How a three-helix minibinder meets a TfoX/Sxy family protein: mutants to think through

The target is a TfoX/Sxy family protein from Luteimonas, possibly one domain of it. The surface the binder covers mixes two characters: a greasy patch built from aromatic and methionine side chains on strands and a loop, and a surrounding set of positively charged lysines and arginines.

Target sequence: MRTNDNEFLRFVFEQLSALPDLSAADFFGGTGIKAGTAMFAMIMDGTLYFATDEASRQEYVAFGSRRFSYRTKSRLVETKFFEVPAEVLDDRERLAEFAKCAIAVVQATSHARTRGRRKQEG

Starting binder sequence: DKAIKQAKKLANSLKDFIDFQADVLFENKDKEDDDLLEDDIEFMRKQFNKLEKQLRKEIKKIDNPEERKRFKKMAKEIKKAFDNVIKELKQ

Backbone model:
Amino acid sequence: MRTNDNEFLRFVFEQLSALPDLSAADFFGGTGIKAGTAMFAMIMDGTLYFATDEASRQEYVAFGSRRFSYRTKSRLVETKFFEVPAEVLDDRERLAEFAKCAIAVVQATSHARTRGRRKQEG
Amino acid sequence: DKAIKQAKKLANSLKDFIDFQADVLFENKDKEDDDLLEDDIEFMRKQFNKLEKQLRKEIKKIDNPEERKRFKKMAKEIKKAFDNVIKELKQ
């Protein structure tokens, strides 16, 4: 639903209005949502997902949230991004708490590439 | 000017893609046999190549030769970062 996709993105940003310095960019056929340079959330096919670590993931699982996954030639590849529960999405205070945790996750776990961001190379 | 904006957008998308894919594949690496890893890398490479091609097209549109050179260097560094991720995955 392309019209509803714009409305959903606007709604998500309204629900996250307590957080500063958020932006959106095209990402992988959907929308990535960043705090500064760190992408902590994405909207894929009308569903909002937040990044998780092993500890924060447990609460998402308790809500029955599913992982974002994508298909390759051989299989379904699972990610650390989990569907934000509807009751969390509708509650700005809870959503902000979940979002702050997701931001902390991606800031702490940008381990794969401590490149570039910490060193200036000519 | 418009081409510079688009080239910046595409370069940032490529960086975000590399970071996302690296995070996913390294987290799942010990759960995969070699055949599954090869398919994951093939998917990553196909997607990277599509975005890189678009970036190259936008860089060609940049009128200012110093800016065009700057973006060509940035694209080369992004490719190097991508190649390094592939190398580390095969470790």
């Amino acid at each position: 639903m392309r019209t509803n996709d714009n409305e959903f993105l606007r709604f998500v940003f309204e629900q996250l209005s307590a957080l500063p310095d958020l932006s959106a960019a095209d990402f992988f056929g959907g929308t990535g949502i960043k705090a500064g340079t760190a992408m902590f959330a994405m909207i894929m096919d009308g569903t909002l997902y937040f990044a998780t670590d092993e500890a924060s993931r447990q609460e998402y699982v308790a809500f029955g949230s599913r992982r974002f996954s994508y298909r390759t030639k051989s299989r379904l590849v699972e990610t650390k991004f989990f569907e934000v529960p509807a009751e969390v999405l509708d509650d700005r205070e809870r959503l902000a708490e979940f979002a702050k945790c997701a931001i902390a996750v991606v800031q702490a776990t940008s381990h794969a590439r401590t490149r570039g961001r910490r060193k200036q190379e000519g | 000017d418009k081409a510079i904006k688009q080239a910046k957008k595409l370069a940032n998308s490529l960086k975000d893609f590399i970071d996302f894919q690296a995070d996913v594949l390294f987290e799942n690496k010990d759960k995969e046999d070699d055949d599954l890893l090869e398919d994951d890398i093939e998917f990553m490479r196909k997607q990277f190549n599509k975005l890189e091609k678009q970036l190259r097209k936008e860089i060609k549109k940049i009128d200012n030769p110093e800016e065009r050179k700057r973006f060509k260097k940035m694209a080369k560094e992004i490719k190097k970062a991508f190649d390094n991720v592939i190398k580390e995955l095969k470790q």

On the target, the greasy patch includes F27, F28, M39, M42, Y70 and F81. The basic residues include K34, K73, R75 and K80, with R113 on a nearby helix. The binder is a 91-residue minibinder of three helices. Helix 1 and helix 2 supply most of the interface, and a loop joins them. At the start, binder F17, F20 and F43 face the greasy patch, while D16, D23, E32 and D40 form salt bridges with K34, K80, R75 and R75 respectively.

Everything here, poses and binding outcomes alike, is computed from models, and nothing has been measured. Each mutant is compared with the parent, meaning the best design so far. Try to answer each question before reading on.

1. Is the mutant carrying E32V and L55F worth synthesizing if the goal is a binder with higher predicted affinity? In the parent, E32 sits in the loop after helix 1 and forms a salt bridge with target R75. L55, on helix 2, has no steady contact with the target. Yes, it is likely worth it: binding is predicted to improve, and this mutant becomes the new parent. V32 only grazes R75, and F55 still touches nothing on the target. The contacts don't explain the gain, though binder D40 also pairs with R75, so the loss of E32 may be partly covered.

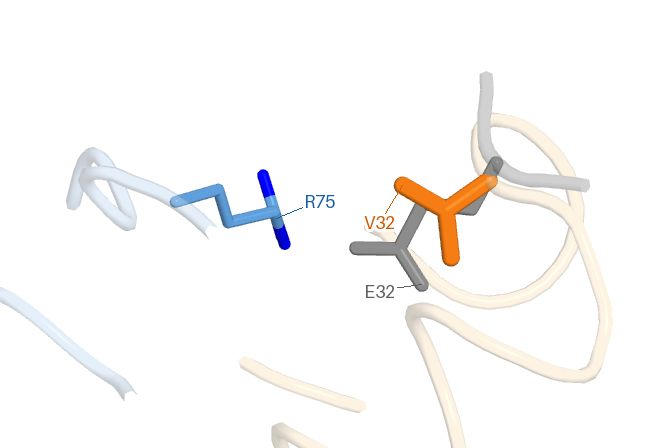
Close-up of E32V, with the old side chain in gray, the new one in orange and the target's R75 in blue. Each close-up shows one of several predicted models, with close polar atoms joined by dashes; the text counts only contacts that most of the models share.

2. Weaker or stronger: the binder with F20D and V32T? F20 lies on helix 1 and rests against target F27, M42, Y70, T79 and F81. V32, in the loop, makes slight contact with R75. Weaker, and by a large margin in the prediction, so the parent stays. The model no longer settles on a reliable placement for the binder, which leaves no new contacts to read. A likely reason is that D20 puts a negative charge where the target offers mostly greasy surface.

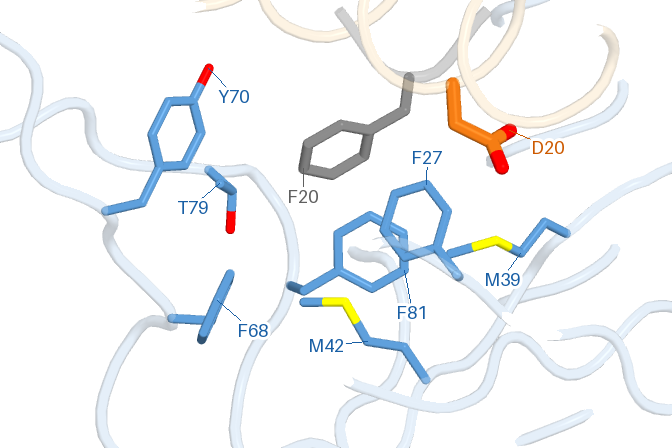
Close-up of F20D, with target residues F27, M39, M42, F68, Y70, T79 and F81.

3. Are A22E and F43M together likely to be harmful to binding? A22, on helix 1, lies against target R113. F43, on helix 2, covers F28, Y70 and T72. Yes, likely harmful: predicted binding is far worse, and the parent is kept. E22 does gain salt bridges with R113 and R117, but M43 merely brushes T72 and K73. Contacts made by binder S13, F20 and Q21 thin out too. The new charge pairs apparently don't make up for the lost aromatic contact at 43, although the two mutations were not separated.

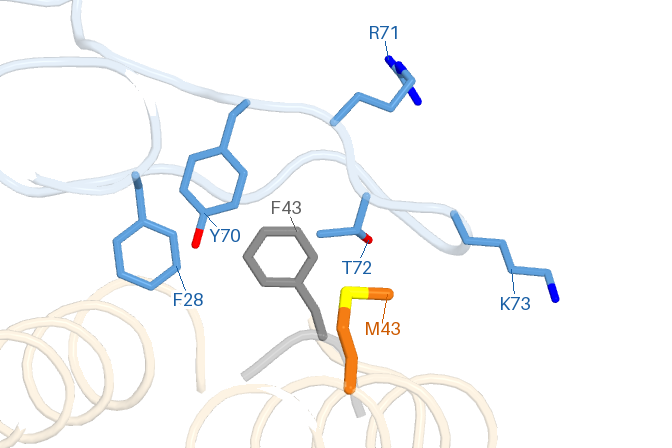
Close-up of F43M, with target residues F28, Y70, R71, T72 and K73.

4. Do E27R and F43V leave the binding affinity of the binder intact? E27, on helix 1, has only light contact with target K80. F43 is again the residue lying over F28, Y70 and T72. No, predicted affinity drops sharply, and the parent remains. The modelled complex loses its dependable pose, so neither new side chain can be assigned a contact. V43 is much smaller than phenylalanine, and R27 brings a positive charge towards a lysine. Either could contribute, and this mutant cannot say which.

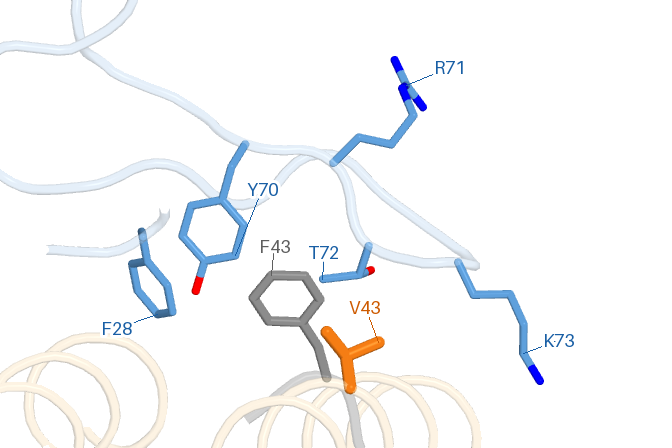
Close-up of F43V, with target residues F28, Y70, R71, T72 and K73.

5. Suppose someone states that D16M with Q47K would impair recognition of the target. True? D16, on helix 1, touches F27 and forms a salt bridge with K34. Q47, on helix 2, just reaches F28. Not true; recognition is predicted to improve, and both mutations pass into the new parent. M16 gives up the charge pair but spreads over A25, F27, G32, K34 and M39, while K47 has no steady contact. Binder F20 also picks up M39. A long, greasy side chain probably suits this mostly nonpolar stretch better than a short acid.

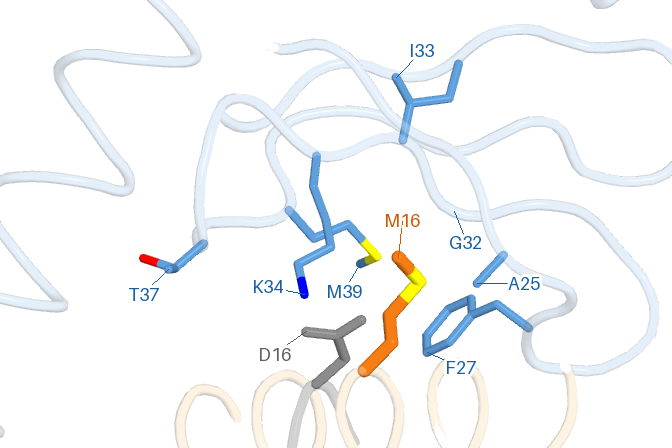
Close-up of D16M, with target residues A25, F27, G32, I33, K34, T37 and M39.

6. Is the mutant with S13K and V85A worth synthesizing, with the same goal in mind? S13, on helix 1, hydrogen-bonds to the backbone of target D26. V85, on helix 3, lightly meets R113. No, probably not: binding is predicted to weaken, by a clear but not extreme margin, and the parent is unchanged. K13 still lies against D26 but without the hydrogen bond, and A85 has no steady contact. Binder V24 and N28 actually gain contacts, with N28 hydrogen-bonding to R75 and to the backbone of E78. The lost bond at 13 may matter, but the contacts as a whole don't settle it.

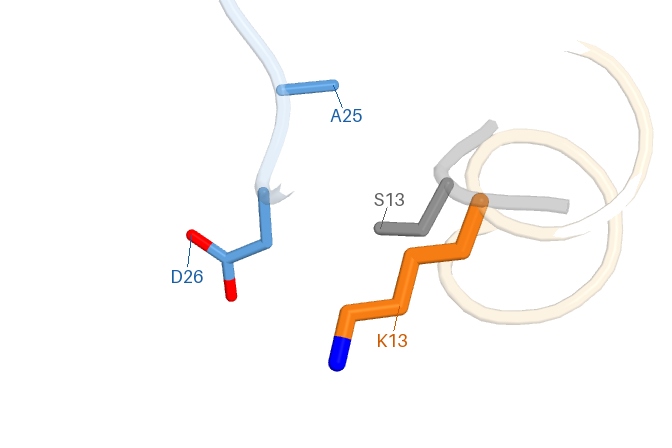
Close-up of S13K, with target residues A25 and D26.

7. Weaker or stronger: the binder with M16S, D23E, E67D and I86V? M16 covers A25, F27, G32, K34 and M39. D23, also on helix 1, pairs with K80. E67 and I86, on helix 3, have no steady contact with the target. Weaker, by a wide predicted margin, so the parent holds its place. E23 keeps the salt bridge with K80, and the two helix 3 positions remain out of contact. S16 is left with faint touches on A25, F27 and K34. The small, polar serine is the likeliest culprit, since it fills far less space than methionine.

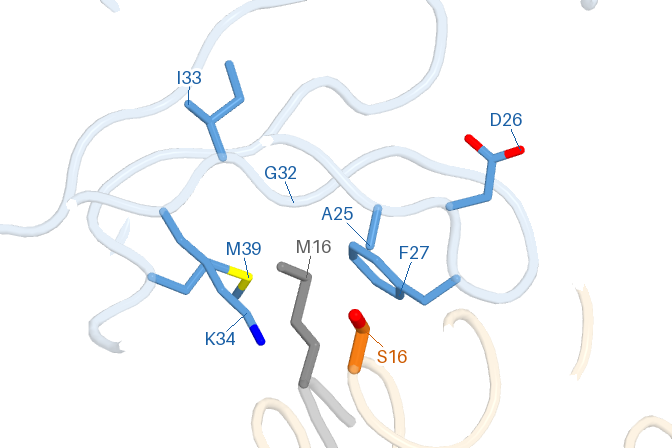
Close-up of M16S, with target residues A25, D26, F27, G32, I33, K34 and M39.

8. Is the set M16F, F20D, F26H and E88M likely to be harmful to binding? M16 and F20 both lie on the target's greasy patch, and F20 now reaches F27, F28, M39, M42, Y70, T79 and F81. F26, further along helix 1, lies against R113, and E88, on helix 3, skims R117. Yes, likely harmful, and strongly so in the prediction; the parent stands. No trustworthy pose survives, so the separate effects can't be read. The charge of D20 among nonpolar neighbours is a plausible cause, as the other mutant with F20D also lost its pose.

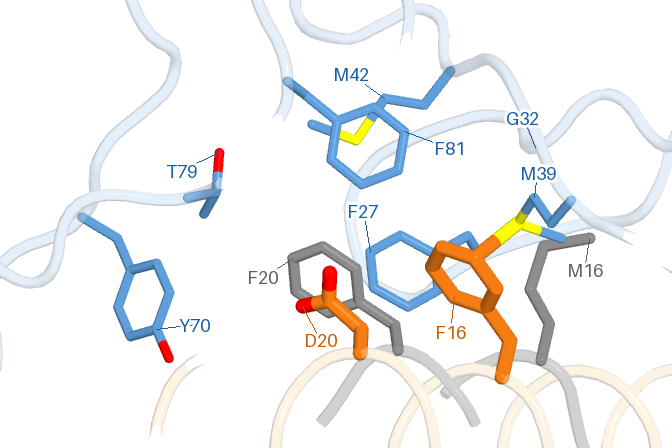
Close-up of M16F and F20D, with target residues F27, G32, M39, M42, Y70, T79 and F81.

9. Do F43V and E88Y leave affinity intact? F43 holds its place over F28, Y70 and T72, and E88 makes slight contact with R117. No, affinity is predicted to drop a long way, and the parent is retained. This time the model does give a pose, and in it neither V43 nor Y88 keeps steady contact with the target. Binder F20 also loses M42. Valine is probably too small to cover the aromatic surface that phenylalanine reached.

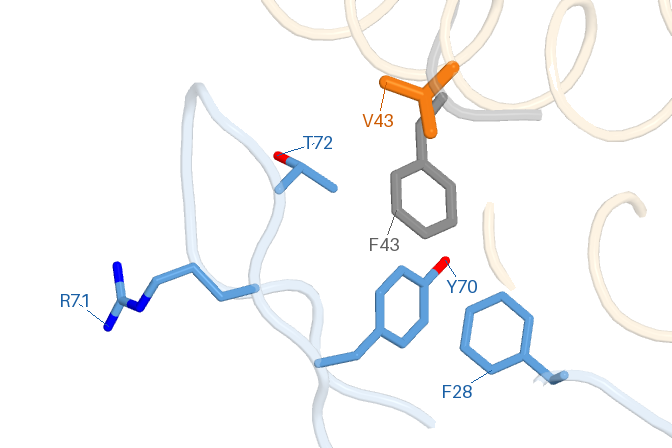
Close-up of F43V, with target residues F28, Y70, R71 and T72.

10. Here is another statement: Q21M with F26W would impair recognition of the target. True? Q21, on helix 1, hydrogen-bonds to Y70, and F26 lies against R113. Not true; predicted recognition stays about steady. With no gain to carry forward, the parent is left as it was. M21 loses the hydrogen bond and finds no steady contact, while W26 stays on R113. Binder M44 now meets Y70, which may offset the lost bond.

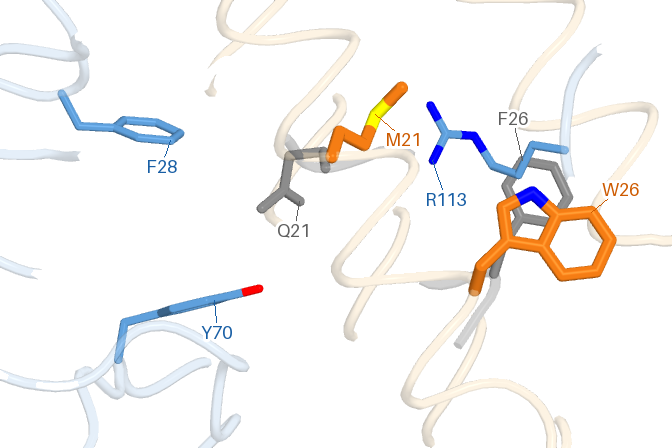
Close-up of Q21M and F26W, with target residues F28, Y70 and R113.

11. Is the mutant with F26Q and D40S worth making if a gain in predicted affinity is the goal? F26 rests on R113, and D40, on helix 2, forms a salt bridge with R75. No, probably not: its predicted binding is far weaker, and the parent continues. Q26 and S40 both end up without steady contact, and binder D39 comes away from S74. N28 gains a hydrogen bond to the backbone of E78. Serine carries no charge to pair with R75, which may explain part of the loss, but the change at 26 could share the blame.

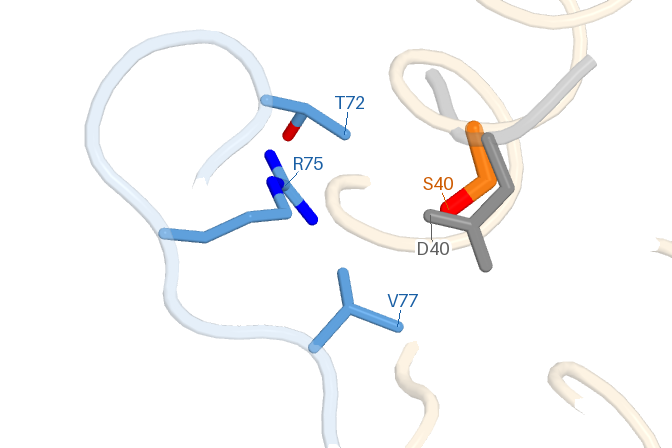
Close-up of D40S, with target residues T72, R75 and V77.

12. Weaker or stronger: the binder with A22I and E27I? Both positions are on helix 1 and both touch the target lightly, A22 at R113 and E27 at K80. Weaker, and by a large predicted margin, so the parent stays in place. This one is puzzling. I22 lies more fully against R113, I27 still skims K80, and binder V24 and V32 gain Y70 and R75. The contacts offer no explanation for the drop.

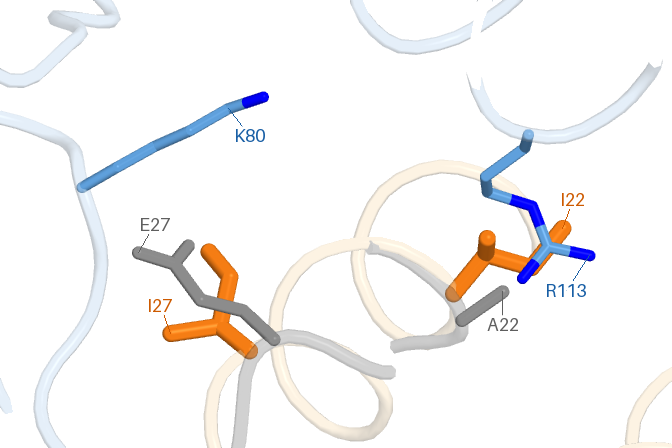
Close-up of A22I and E27I, with target residues K80 and R113.

13. Are M16W, F20M, D23Y and V24I together likely to be harmful? M16 and F20 cover the greasy patch, D23 pairs with K80, and V24 has slight contact with Y70, V77 and T79. Yes, likely harmful, with predicted binding far worse; the parent is kept. W16 reaches S23, A24, A25, G32, I33, K34 and M39 but leaves F27. M20 loses F28, Y70 and T79. Y23 swaps its salt bridge for F81, V106 and T109, and I24 settles on Y70 and T79. Elsewhere, D19 pairs with K34, K47 meets F28, and F43 leaves F28. Losing the aromatic ring at 20 and the charge at 23 may both count, but they can't be separated.

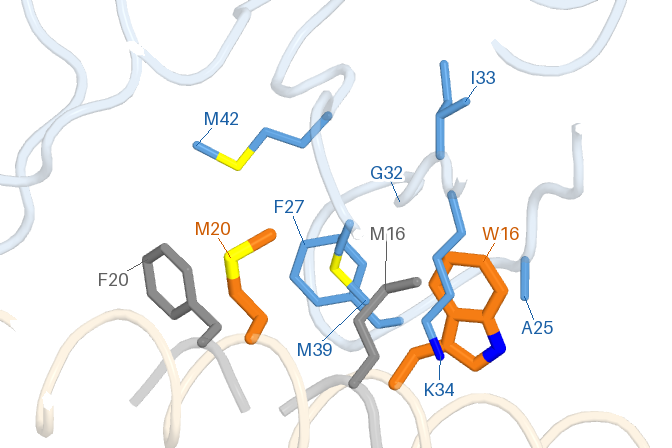
Close-up of M16W and F20M, with target residues A25, F27, G32, I33, K34, M39 and M42.

14. Do F17I, Q21K, N28D and E88Q leave affinity intact? F17, on helix 1, lies on F28, and Q21 hydrogen-bonds to Y70. N28 grazes R75 and V77, and E88 grazes R117. No, affinity is predicted to fall steeply, and the parent survives. I17 touches F27 as well as F28, and D28 gains a salt bridge with R75. K21 and Q88 have no steady contact. D19 pairs with K34 and K47 finds F28, but F43 leaves F28. With contacts both won and lost, no single cause stands out.

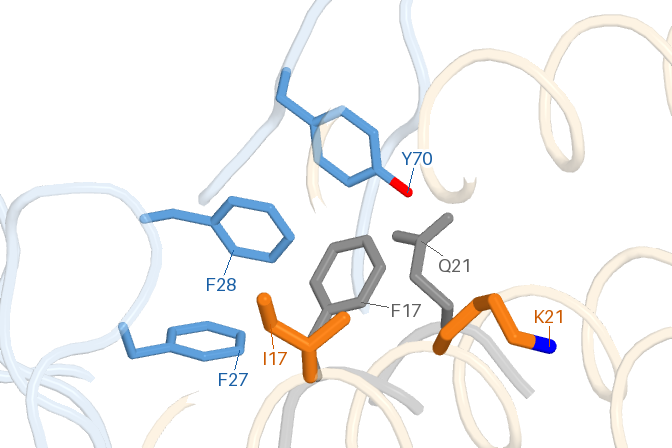
Close-up of F17I and Q21K, with target residues F27, F28 and Y70.

15. Consider the statement that M16L, A22Q, D40M and Q91H would impair recognition. True? M16 covers A25, F27, G32, K34 and M39, A22 lightly touches R113, and D40 pairs with R75. Q91, at the end of the chain, touches nothing steadily. True, recognition would be heavily impaired according to the prediction, and the parent remains. The binder's pose shifts. L16 keeps all its contacts except A25, Q22 still skims R113, and H91 stays free. M40 moves to V77, D39 leaves S74, and D33 takes up a salt bridge with R75. The uncharged M40 cannot form a salt bridge with R75, a possible reason for the drop, though four mutations came together.

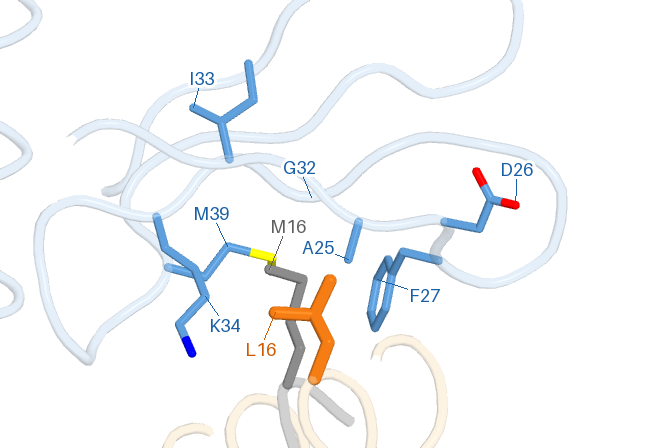
Close-up of M16L, with target residues A25, D26, F27, G32, I33, K34 and M39.

16. Is the mutant with N12T, D35K, L36Q and M44A worth synthesizing? N12, on helix 1, slightly touches A25. On helix 2, L36 lies against R75, while D35 and M44 have no steady contact. Yes, likely worth it: binding is predicted to improve, and all four mutations enter the new parent. Q36 stays on R75, T12 brushes A25 and K34, K35 brushes S74, and A44 remains out of contact. V32 now rests properly on R75 and D39 on K73, while M16 gives up A25. A polar glutamine may suit the charged surroundings of R75 better than leucine, but the gain belongs to the group.

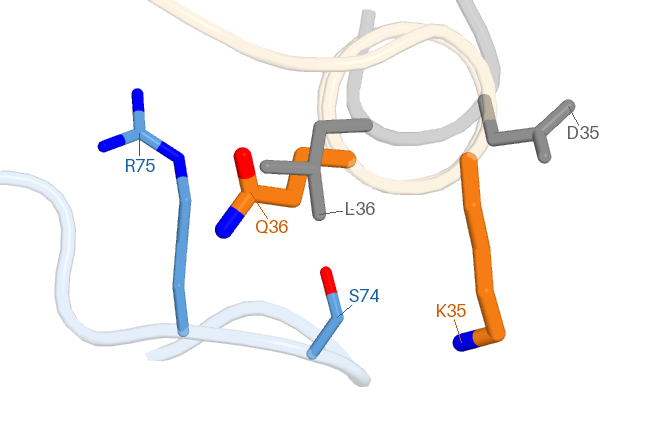
Close-up of L36Q and D35K, with target residues S74 and R75.

17. Weaker or stronger: the binder with M16L, F17M, F20P and Q36E? M16 covers F27, G32, K34 and M39, and F17 lies on F28. F20 spans the greasy patch from F27 to F81, and Q36 rests on R75. Weaker, in a plain but not extreme way by prediction, so the parent is not replaced. L16 regains A25, M17 keeps F28, and E36 touches S74 and R75. P20 keeps only F27 and M39. Binder E42 pairs with K73, and Q21 and K47 reach F28, but Q21 loses its hydrogen bond to Y70 and F43 leaves F28. Proline fits poorly inside a helix and is smaller than phenylalanine, so it is a reasonable suspect.

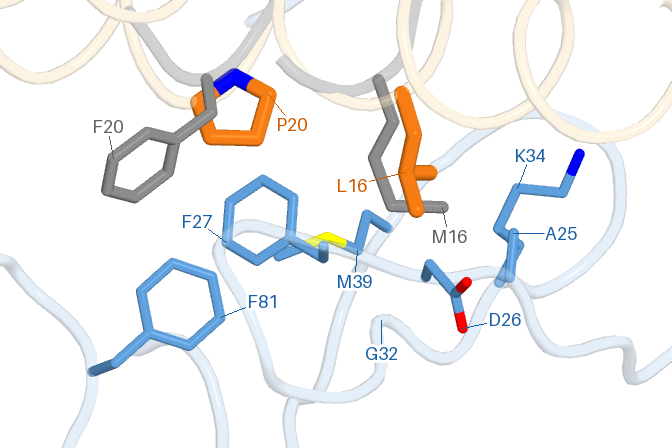
Close-up of M16L and F20P, with target residues A25, D26, F27, G32, K34, M39 and F81.

The best design overall is therefore the mutant from question 16, which also carries the mutations kept from questions 1 and 5. Its binding is predicted to be far better than that of the starting binder, and its modelled interface is confident.

Final binder sequence: DKAIKQAKKLATSLKMFIDFQADVLFENKDKVDDKQLEDDIEFARKKFNKLEKQFRKEIKKIDNPEERKRFKKMAKEIKKAFDNVIKELKQ

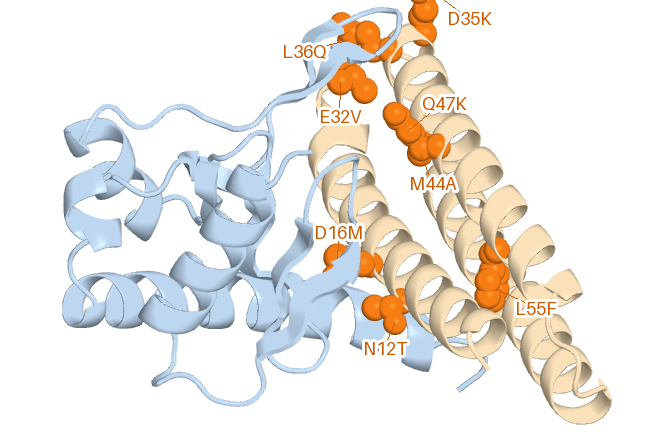
The whole final complex, with the target in pale blue, the binder in pale orange and the side chains that differ from the start shown as orange spheres.

What does this target want from a binder? The predictions favor large, greasy side chains over the patch formed by F27, F28, M39, M42, Y70 and F81. Binder F20 and F43 are the clearest cases. Aspartate, methionine and proline at 20, and methionine and valine at 43, all appear only in mutants with weaker predicted binding, though always with other mutations. F17 covers F28, and its replacements by isoleucine and methionine also came in losing groups. At 16, methionine is favored over the original aspartate, while serine, phenylalanine, tryptophan and leucine never appear in a winner.

Around that patch, the predictions favor acids facing the basic residues: D40 towards R75 and D23 towards K80. Losing the charge at 40 went with a large predicted drop both times. Still, not every salt bridge is needed, since those of D16 and E32 were given up in mutants predicted to improve, and those gained by E22 did not rescue theirs. Near R75, V32 and Q36 both sit in the final design. The hydrogen bond from Q21 to Y70 looks dispensable at least once, when M21 came with W26.

What to avoid, then, is a charge in the greasy patch, a small side chain at 16 or 43, and a proline within helix 1. Treat A22 and E27 with caution too: every mutant that changed them is predicted to be far worse, for reasons the contacts don't fully reveal.